# Nanobody variants against a Bacillales inorganic diphosphatase

An arginine one place from the end of the target chain marked this site, setting a positive charge beside a cluster of leucines and phenylalanines. The target was an inorganic diphosphatase from Bacillales, possibly a single domain of it, and the binder was a nanobody. All structures and changes in binding were predicted by computation, and none was confirmed by measurement.

Target sequence: MGKVLVFGHKSPDTDAICSAIAFADLKKQLGEDVEAVRLGDLNGETEYVLNHFGVAVPRLVKTVANEVPAVYLVDHNERAQSADDIEDVEVLSVVDHHRIANFETKAPLFYRAEPVGCTATIINKLYKEAAPRF

Starting nanobody: QVQLVESGGGVVQPGRSLRLSCAASGFTISSQASGWYRQAPGKQRELVARIKSDDDSINYADSVKGRFTISRDNSKNTMYLQMNSLKPEDTAVYYCAAIRRTDYFTATFYWGQGTQVTVSS

In silico complex, binder last:
Amino acid sequence: MGKVLVFGHKSPDTDAICSAIAFADLKKQLGEDVEAVRLGDLNGETEYVLNHFGVAVPRLVKTVANEVPAVYLVDHNERAQSADDIEDVEVLSVVDHHRIANFETKAPLFYRAEPVGCTATIINKLYKEAAPRF
Amino acid sequence: QVQLVESGGGVVQPGRSLRLSCAASGFTISSQASGWYRQAPGKQRELVARIKSDDDSINYADSVKGRFTISRDNSKNTMYLQMNSLKPEDTAVYYCAAIRRTDYFTATFYWGQGTQVTVSS
């Protein structure tokens, strides 16, 4: 089984970073090899949060297509907010609370969009839905 | 149930060609993102060529552009890598790979067992 990456938008906020980490953890519990990465530097709030809870800072990347065949997106969907080479990889799923724009696929995918305050709320629901499978 | 089987590797002199085949069973290879990766001794596995399932776009590593061609044949459920103008730097184990969705939420990335390509004079 090969690795897949999950990440939030460029110039990430705490929701983008923590949602990627949580989604990767959920996928690992389901038996997928998923690594959370980041598309930009942490802000002070995010750095404090990760340090306080002893959570490793996700690895910084700018491109993904040379490393992995596919990715998961959290906390964004628009190409301009994503990895520089996002059009060169398969997007397996999107979990997001922002408007949907400038995003299309040829085939259906798991796309979870909810008009709530943050993506982490949606990921918590996904944990509860997946719990019987653990 | 899902199986990817590589063939076509071997030992060749620089400047020669090889064609790798990846036969898929248990799913339709043309409907999934799929590609070729390679791993040279002491190096990380790297992308060589990939076909994206949602728009059939193709990516090549810079080191192989213009020399390698990826393709799929739906009638044989097989993916190919045509490798022309081979260089010693192309020496590696070559793996075919595909992503298969197993349900609405779960996807699995499958590797073949690999085929050795050695380019030496």

Numbering runs sequentially along each chain and follows no antibody scheme. Residues belong to the binder unless marked as the target's. Each trial was compared with the parent sequence, meaning the best design up to that point.

## Trial 1: D103Y

D103, in CDR3, formed a salt bridge with that helical arginine, target R133. The D103Y variant was predicted to bind far worse than the parent sequence. It could not be placed reliably on the target. Either the lost charge or the bulk of the ring could have been responsible.

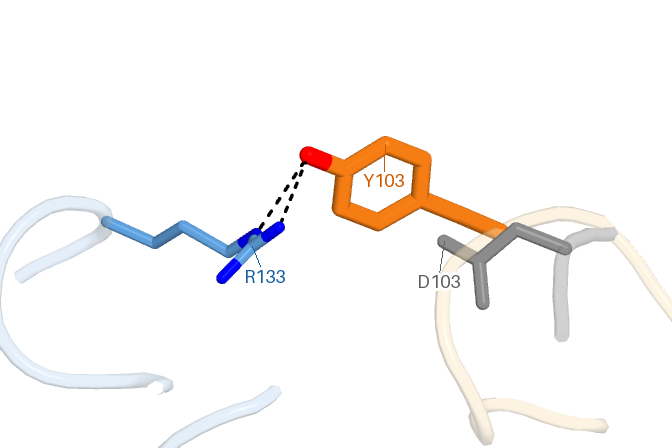
D103Y beside target R133, with the old side chain in gray, the new one in orange and the target in blue. These views use one predicted model apiece and draw its polar contacts as dashes; the text goes by what most predictions agree on, which may be fewer bonds.

## Trial 2: S57D

S57, in CDR2, had no lasting contact with the target. In the model, S57D made the binder stickier, and the mutation was carried forward. The aspartate grazed target K106, and the backbone of framework L47 gained a hydrogen bond to target N66. Attraction to the lysine may have helped, since opposite charges interact without close packing.

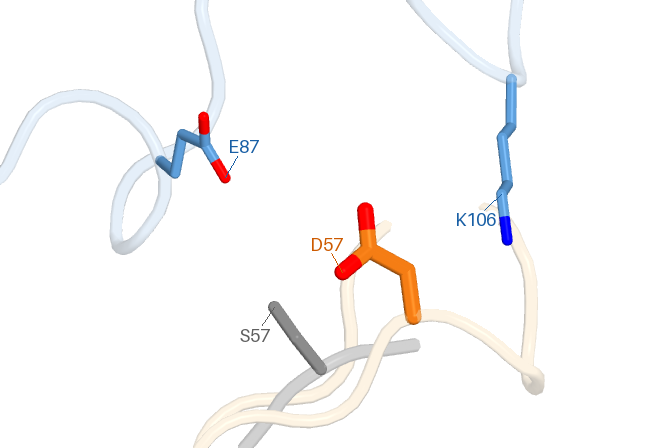
S57D with target E87 and K106.

## Trial 3: D103S

A small, neutral serine replaced the aspartate paired with target R133. Predicted binding after D103S was on par with that of the parent sequence, which was retained. The serine found no steady partner, and F109 lost its packing against target K3. The salt bridge therefore seemed dispensable, pointing to size as the likelier problem with tyrosine.

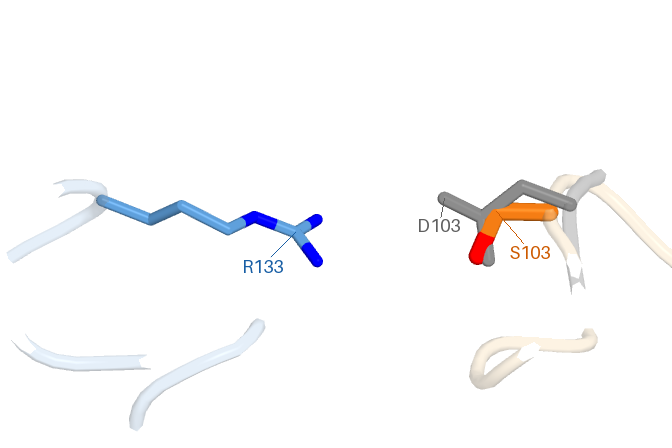
D103S with target R133.

## Trial 4: T108K

T108, in CDR3, rested against target M1. The T108K variant was predicted to bind better and became the parent sequence. Lysine kept the same contact, while A107 lost its packing against target L92. These contacts did not explain the gain.

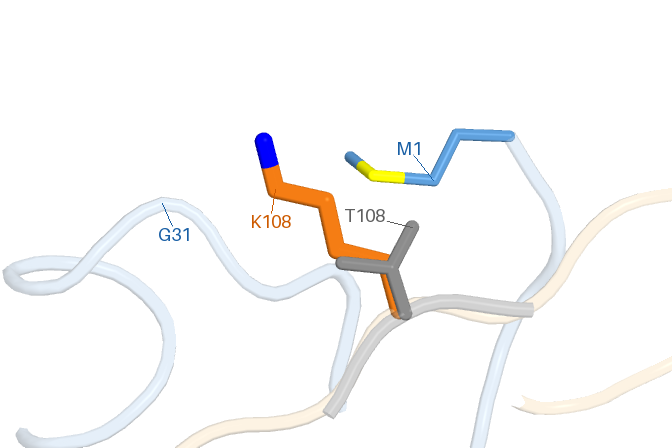
T108K with target M1 and G31.

## Trial 5: D103Q

Glutamine offered a longer, uncharged side chain in place of the aspartate bridged to target R133. The mutation left the modelled binder less sticky and was dropped. Q103 held no stable contact, Y104 shifted from target F110 to target R133, and F105 lost touch with target L26 and L126. Taken with the serine and tyrosine results, this suggested that larger side chains here disturbed the neighbouring aromatic residues.

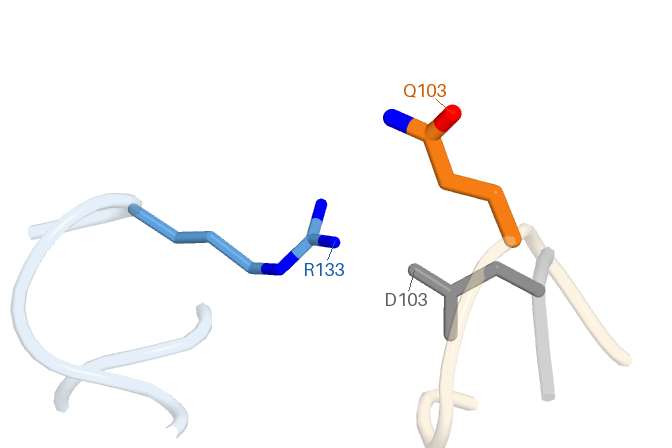
D103Q with target R133.

## Trial 6: S53L and T106V

S53, in CDR2, hydrogen-bonded to target E90, and T106, in CDR3, lay against target L30 and E32. Computed binding after S53L and T106V was worse than that of the parent sequence, so neither was kept. Valine preserved the threonine's contacts, but leucine found no partner. The hydrogen bond from L47 to target N66 disappeared, as did the packing of D54 against target K106. Losing the serine hydroxyl was a plausible cause, although neither mutation was tested alone.

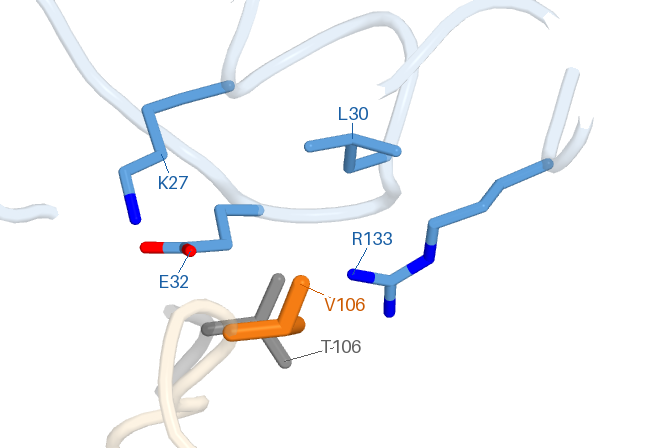
T106V with target K27, L30, E32 and R133.

## Trial 7: T106R

A long, positive side chain replaced the threonine beside target L30 and E32. The T106R variant was expected to bind far worse and was set aside. The arginine still touched target L30 but came close to target R133. D56 gained a salt bridge with target K106, while L47 lost its hydrogen bond to target N66. Repulsion between the arginines probably outweighed the new bridge.

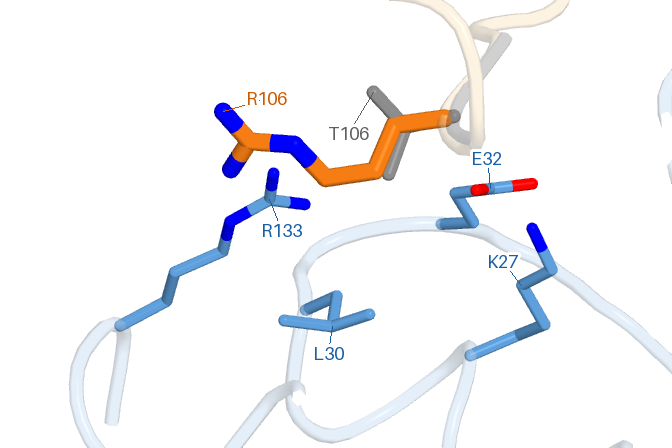
T106R with target K27, L30, E32 and R133.

## Trial 8: D57L

D57, which lightly brushed target K106, was exchanged for a nonpolar leucine. In the prediction, D57L rendered the binder less sticky, so aspartate stayed. Leucine made no persistent contact. Aspartate had now outranked both a polar and a nonpolar neutral residue, supporting the inference that its charge mattered.

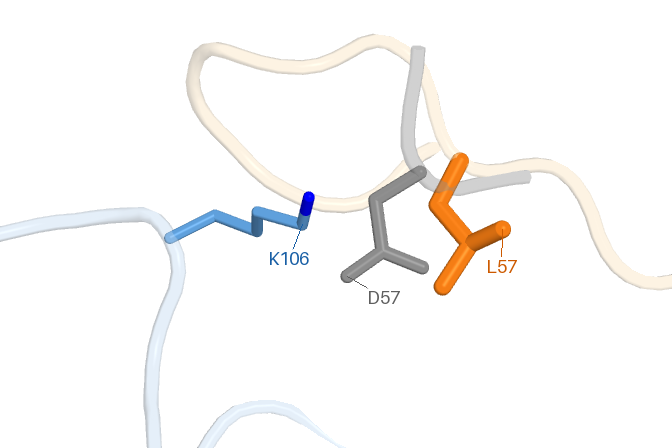
D57L with target K106.

## Trial 9: F105Y

F105, in CDR3, sat among target F23, L26, K27, L30, F110 and L126, and its backbone hydrogen-bonded to target K27. Predicted binding after F105Y was far worse than that of the parent sequence. No dependable binding arrangement emerged. Tyrosine adds only a hydroxyl, but this largely hydrophobic pocket probably lacked the room or the polar partner for one.

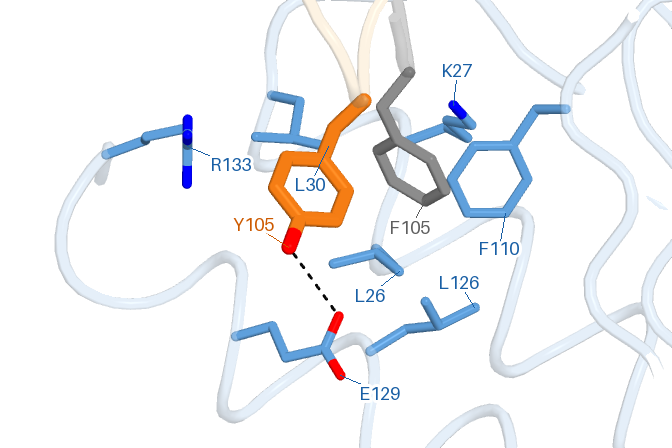
F105Y with target L26, K27, L30, F110, L126, E129 and R133.

## Trial 10: R101W

R101, in CDR3, lay along target L92 and hydrogen-bonded to its backbone. The R101W variant was predicted to bind far worse. Its position on the target was too uncertain to assign contacts. A rigid indole probably could not reproduce the way arginine's flexible chain delivered a hydrogen-bond donor to the backbone.

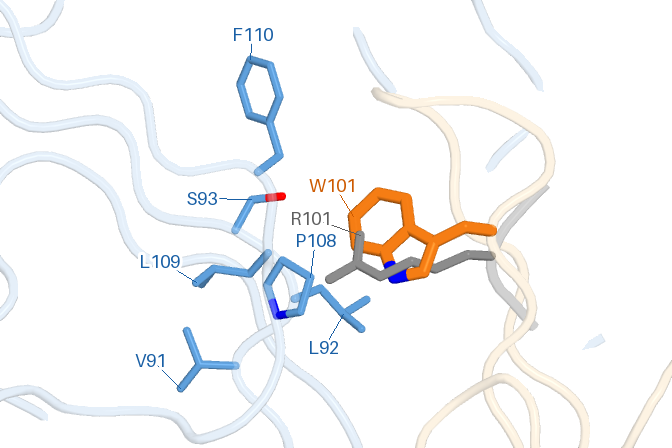
R101W with target V91, L92, S93, P108, L109 and F110.

## Trial 11: R101F and A107I

Phenylalanine replaced the arginine bonded to target L92, and isoleucine replaced A107, whose backbone hydrogen-bonded to target E32. Together the mutations made the modelled binder far less sticky, and both were discarded. No trustworthy complex was obtained. The missing arginine donor or crowding at position 107 could have contributed, but their effects could not be separated.

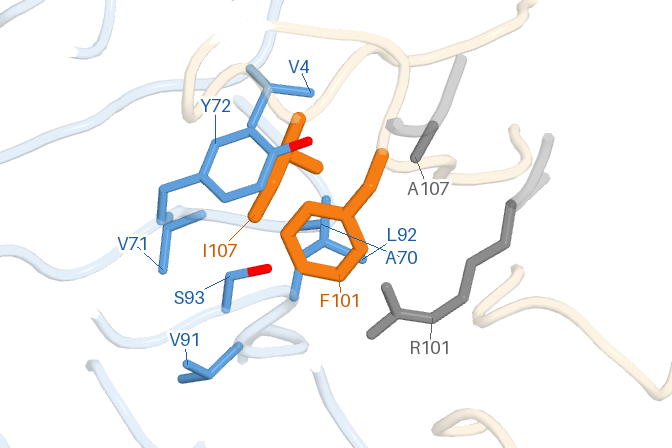
R101F and A107I, laid onto the earlier design's pose, with target V4, A70, V71, Y72, V91, L92 and S93.

## Trial 12: R101I

A branched aliphatic side chain took the place of the arginine at target L92. Computed binding after R101I was far worse than that of the parent sequence, which kept R101. Again the binder had no reliable placement. Because isoleucine is much smaller than tryptophan, the shared problem was more likely the loss of arginine's reach, charge or hydrogen bonding than excess bulk.

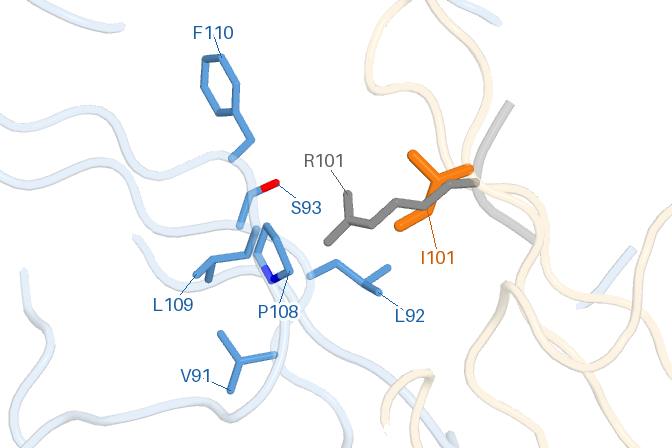
R101I with target V91, L92, S93, P108, L109 and F110.

## Trial 13: F105S

Serine removed the ring that sat between target F110 and helical target residues including F23, L26 and L126. The F105S variant was expected to bind far worse, and F105 remained. The model settled on no convincing complex. Serine presumably left the pocket empty, and together with tyrosine it suggested a need for a closely fitting, nonpolar side chain.

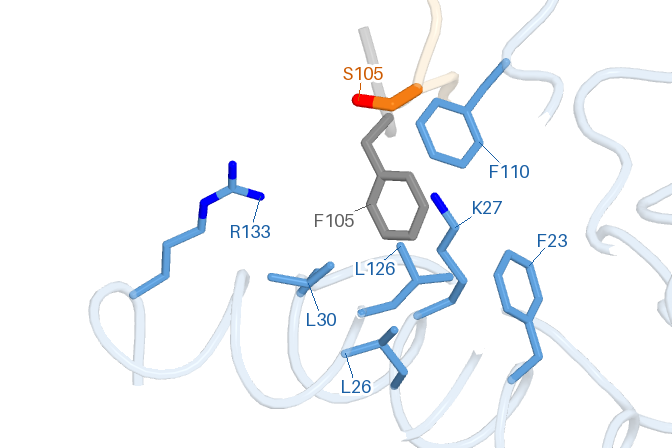
F105S with target F23, L26, K27, L30, F110, L126 and R133.

## Trial 14: T106G

Glycine removed the side chain that leaned on target L30 and E32. In the model, T106G made the binder stickier, and it entered the parent sequence. G106 only skimmed target K27, E32 and Y72. Elsewhere, R50 gained a salt bridge with target D88 and F109 reached target V4, while F105 lost target L126. A more flexible loop may have let the binder settle differently.

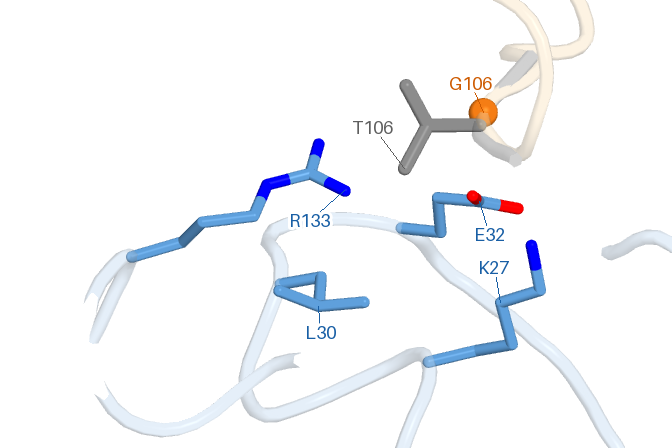
T106G with target K27, L30, E32 and R133.

## Trial 15: I99V and G106T

I99, in CDR3, packed against target P69 and A70, while G106 made glancing contact with target K27, E32 and Y72. Predicted binding after I99V and G106T was better than that of the parent sequence, and both were carried forward. V99 kept the isoleucine's partners and added target L92, and T106 met target L30. A33 gained contact with target P69, and F105 recovered target L126.

With threonine restored, this design differed from that of trial 4 only by I99V, so valine was favored on that background, perhaps because its shorter chain fitted more easily. Whether threonine or glycine better accompanied V99 was not tested.

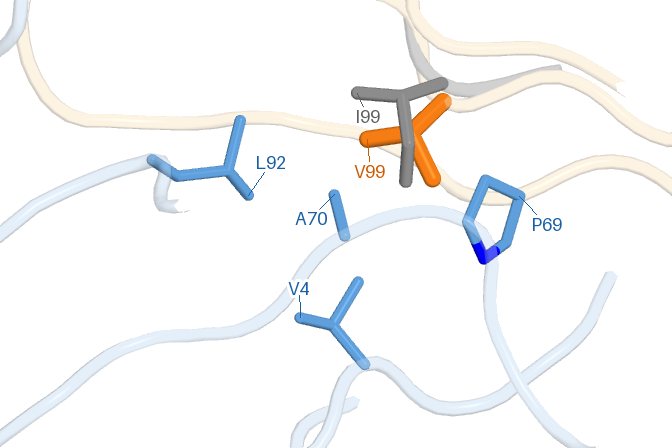
I99V with target V4, P69, A70 and L92.

## Trial 16: F109V

F109, in CDR3, spread across target G2, K3, V4, V68 and P69, with a hydrogen bond between its backbone and that of target G2. The F109V variant was predicted to bind better and became the parent sequence. Valine kept the bond but packed only against target G2 and P69.

R45 and R101 gained hydrogen bonds to the backbones of target E67 and V91, respectively, and L47 met target D88. In exchange, A33 left target P69, Y37 left target N66, and R50 lost its bond to the backbone of target D88. The smaller side chain may have allowed better seating across the interface.

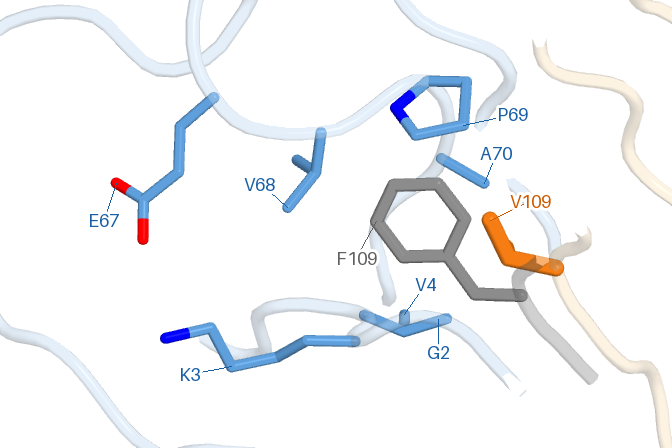
F109V with target G2, K3, V4, E67, V68, P69 and A70.

## Trial 17: K108R

Arginine preserved the charge of the lysine lying against target M1. The mutation left the modelled binder about as sticky as before and was not adopted. R108 kept that contact and added a hydrogen bond to the backbone of target G31, while S53 lost its bond to target E90. The two changes may have offset each other.

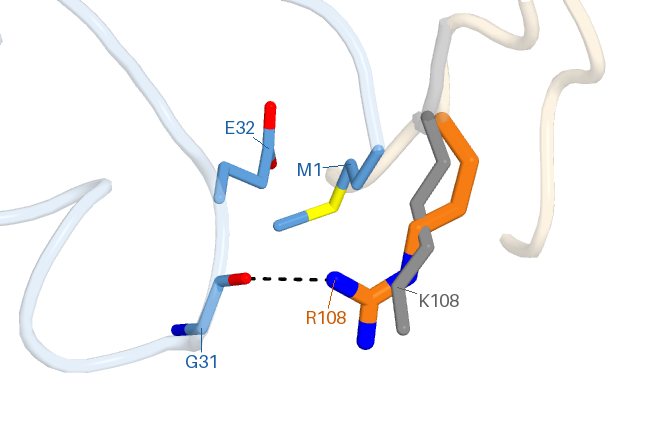
K108R with target M1, G31 and E32.

## Trial 18: K108L

Leucine removed the positive charge beside target M1. Computed binding after K108L was on par with that of the parent sequence, so lysine stayed. Leucine packed against target E32 instead. Q32 and A33 gained interactions with target E90, and D54 formed a salt bridge with target K106. Meanwhile, S53 and R101 lost their polar links to target E90, and R101 also lost its bond to target V91. A positive charge at position 108 appeared unnecessary.

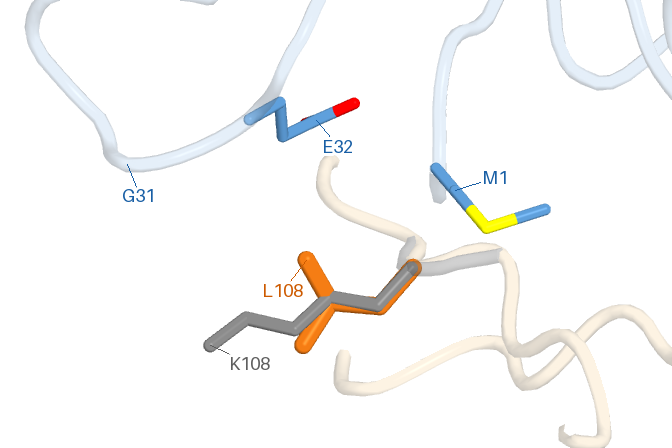
K108L with target M1, G31 and E32.

## The final design and the target's preferences

The best design overall came from trial 16. It carried S57D, I99V, T108K and F109V, was predicted to bind far better than the start, and had a confidently modelled interface.

Final nanobody: QVQLVESGGGVVQPGRSLRLSCAASGFTISSQASGWYRQAPGKQRELVARIKSDDDDINYADSVKGRFTISRDNSKNTMYLQMNSLKPEDTAVYYCAAVRRTDYFTAKVYWGQGTQVTVSS

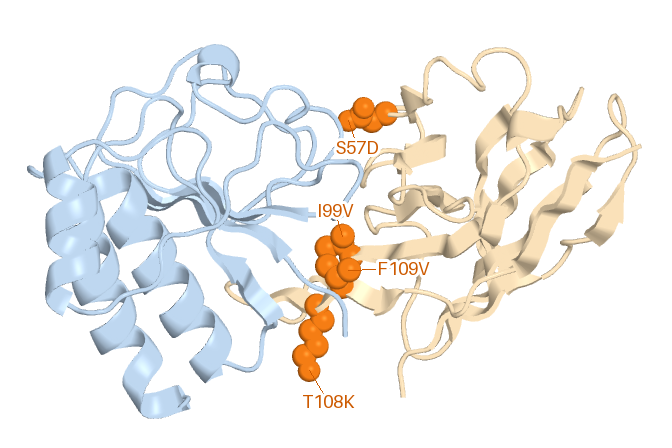
The whole final complex, with the target in pale blue, the binder in pale orange and side chains that differ from the start as orange spheres.

The predictions favored an interface anchored by two CDR3 residues. Phenylalanine at 105 filled the target's hydrophobic pocket, and arginine at 101 paired with target E90 while bonding to the backbone of target V91 and L92. CDR2 supplied polar contacts through R50, K52, S53 and N59 to the target loop from E87 to E90, although none of these was varied alone. Aspartate was preferred at 57, near target K106.

Around target P69, the predictions favored compact valines at 99 and 109 over the larger residues they replaced. Lysine, arginine and leucine served about equally at 108. Position 103 accepted aspartate or serine, and position 106 accepted threonine or glycine. The models argued against larger neutral residues at 103, polar replacements at 105, hydrophobic replacements at 101, and a positive charge at 106, close to target R133.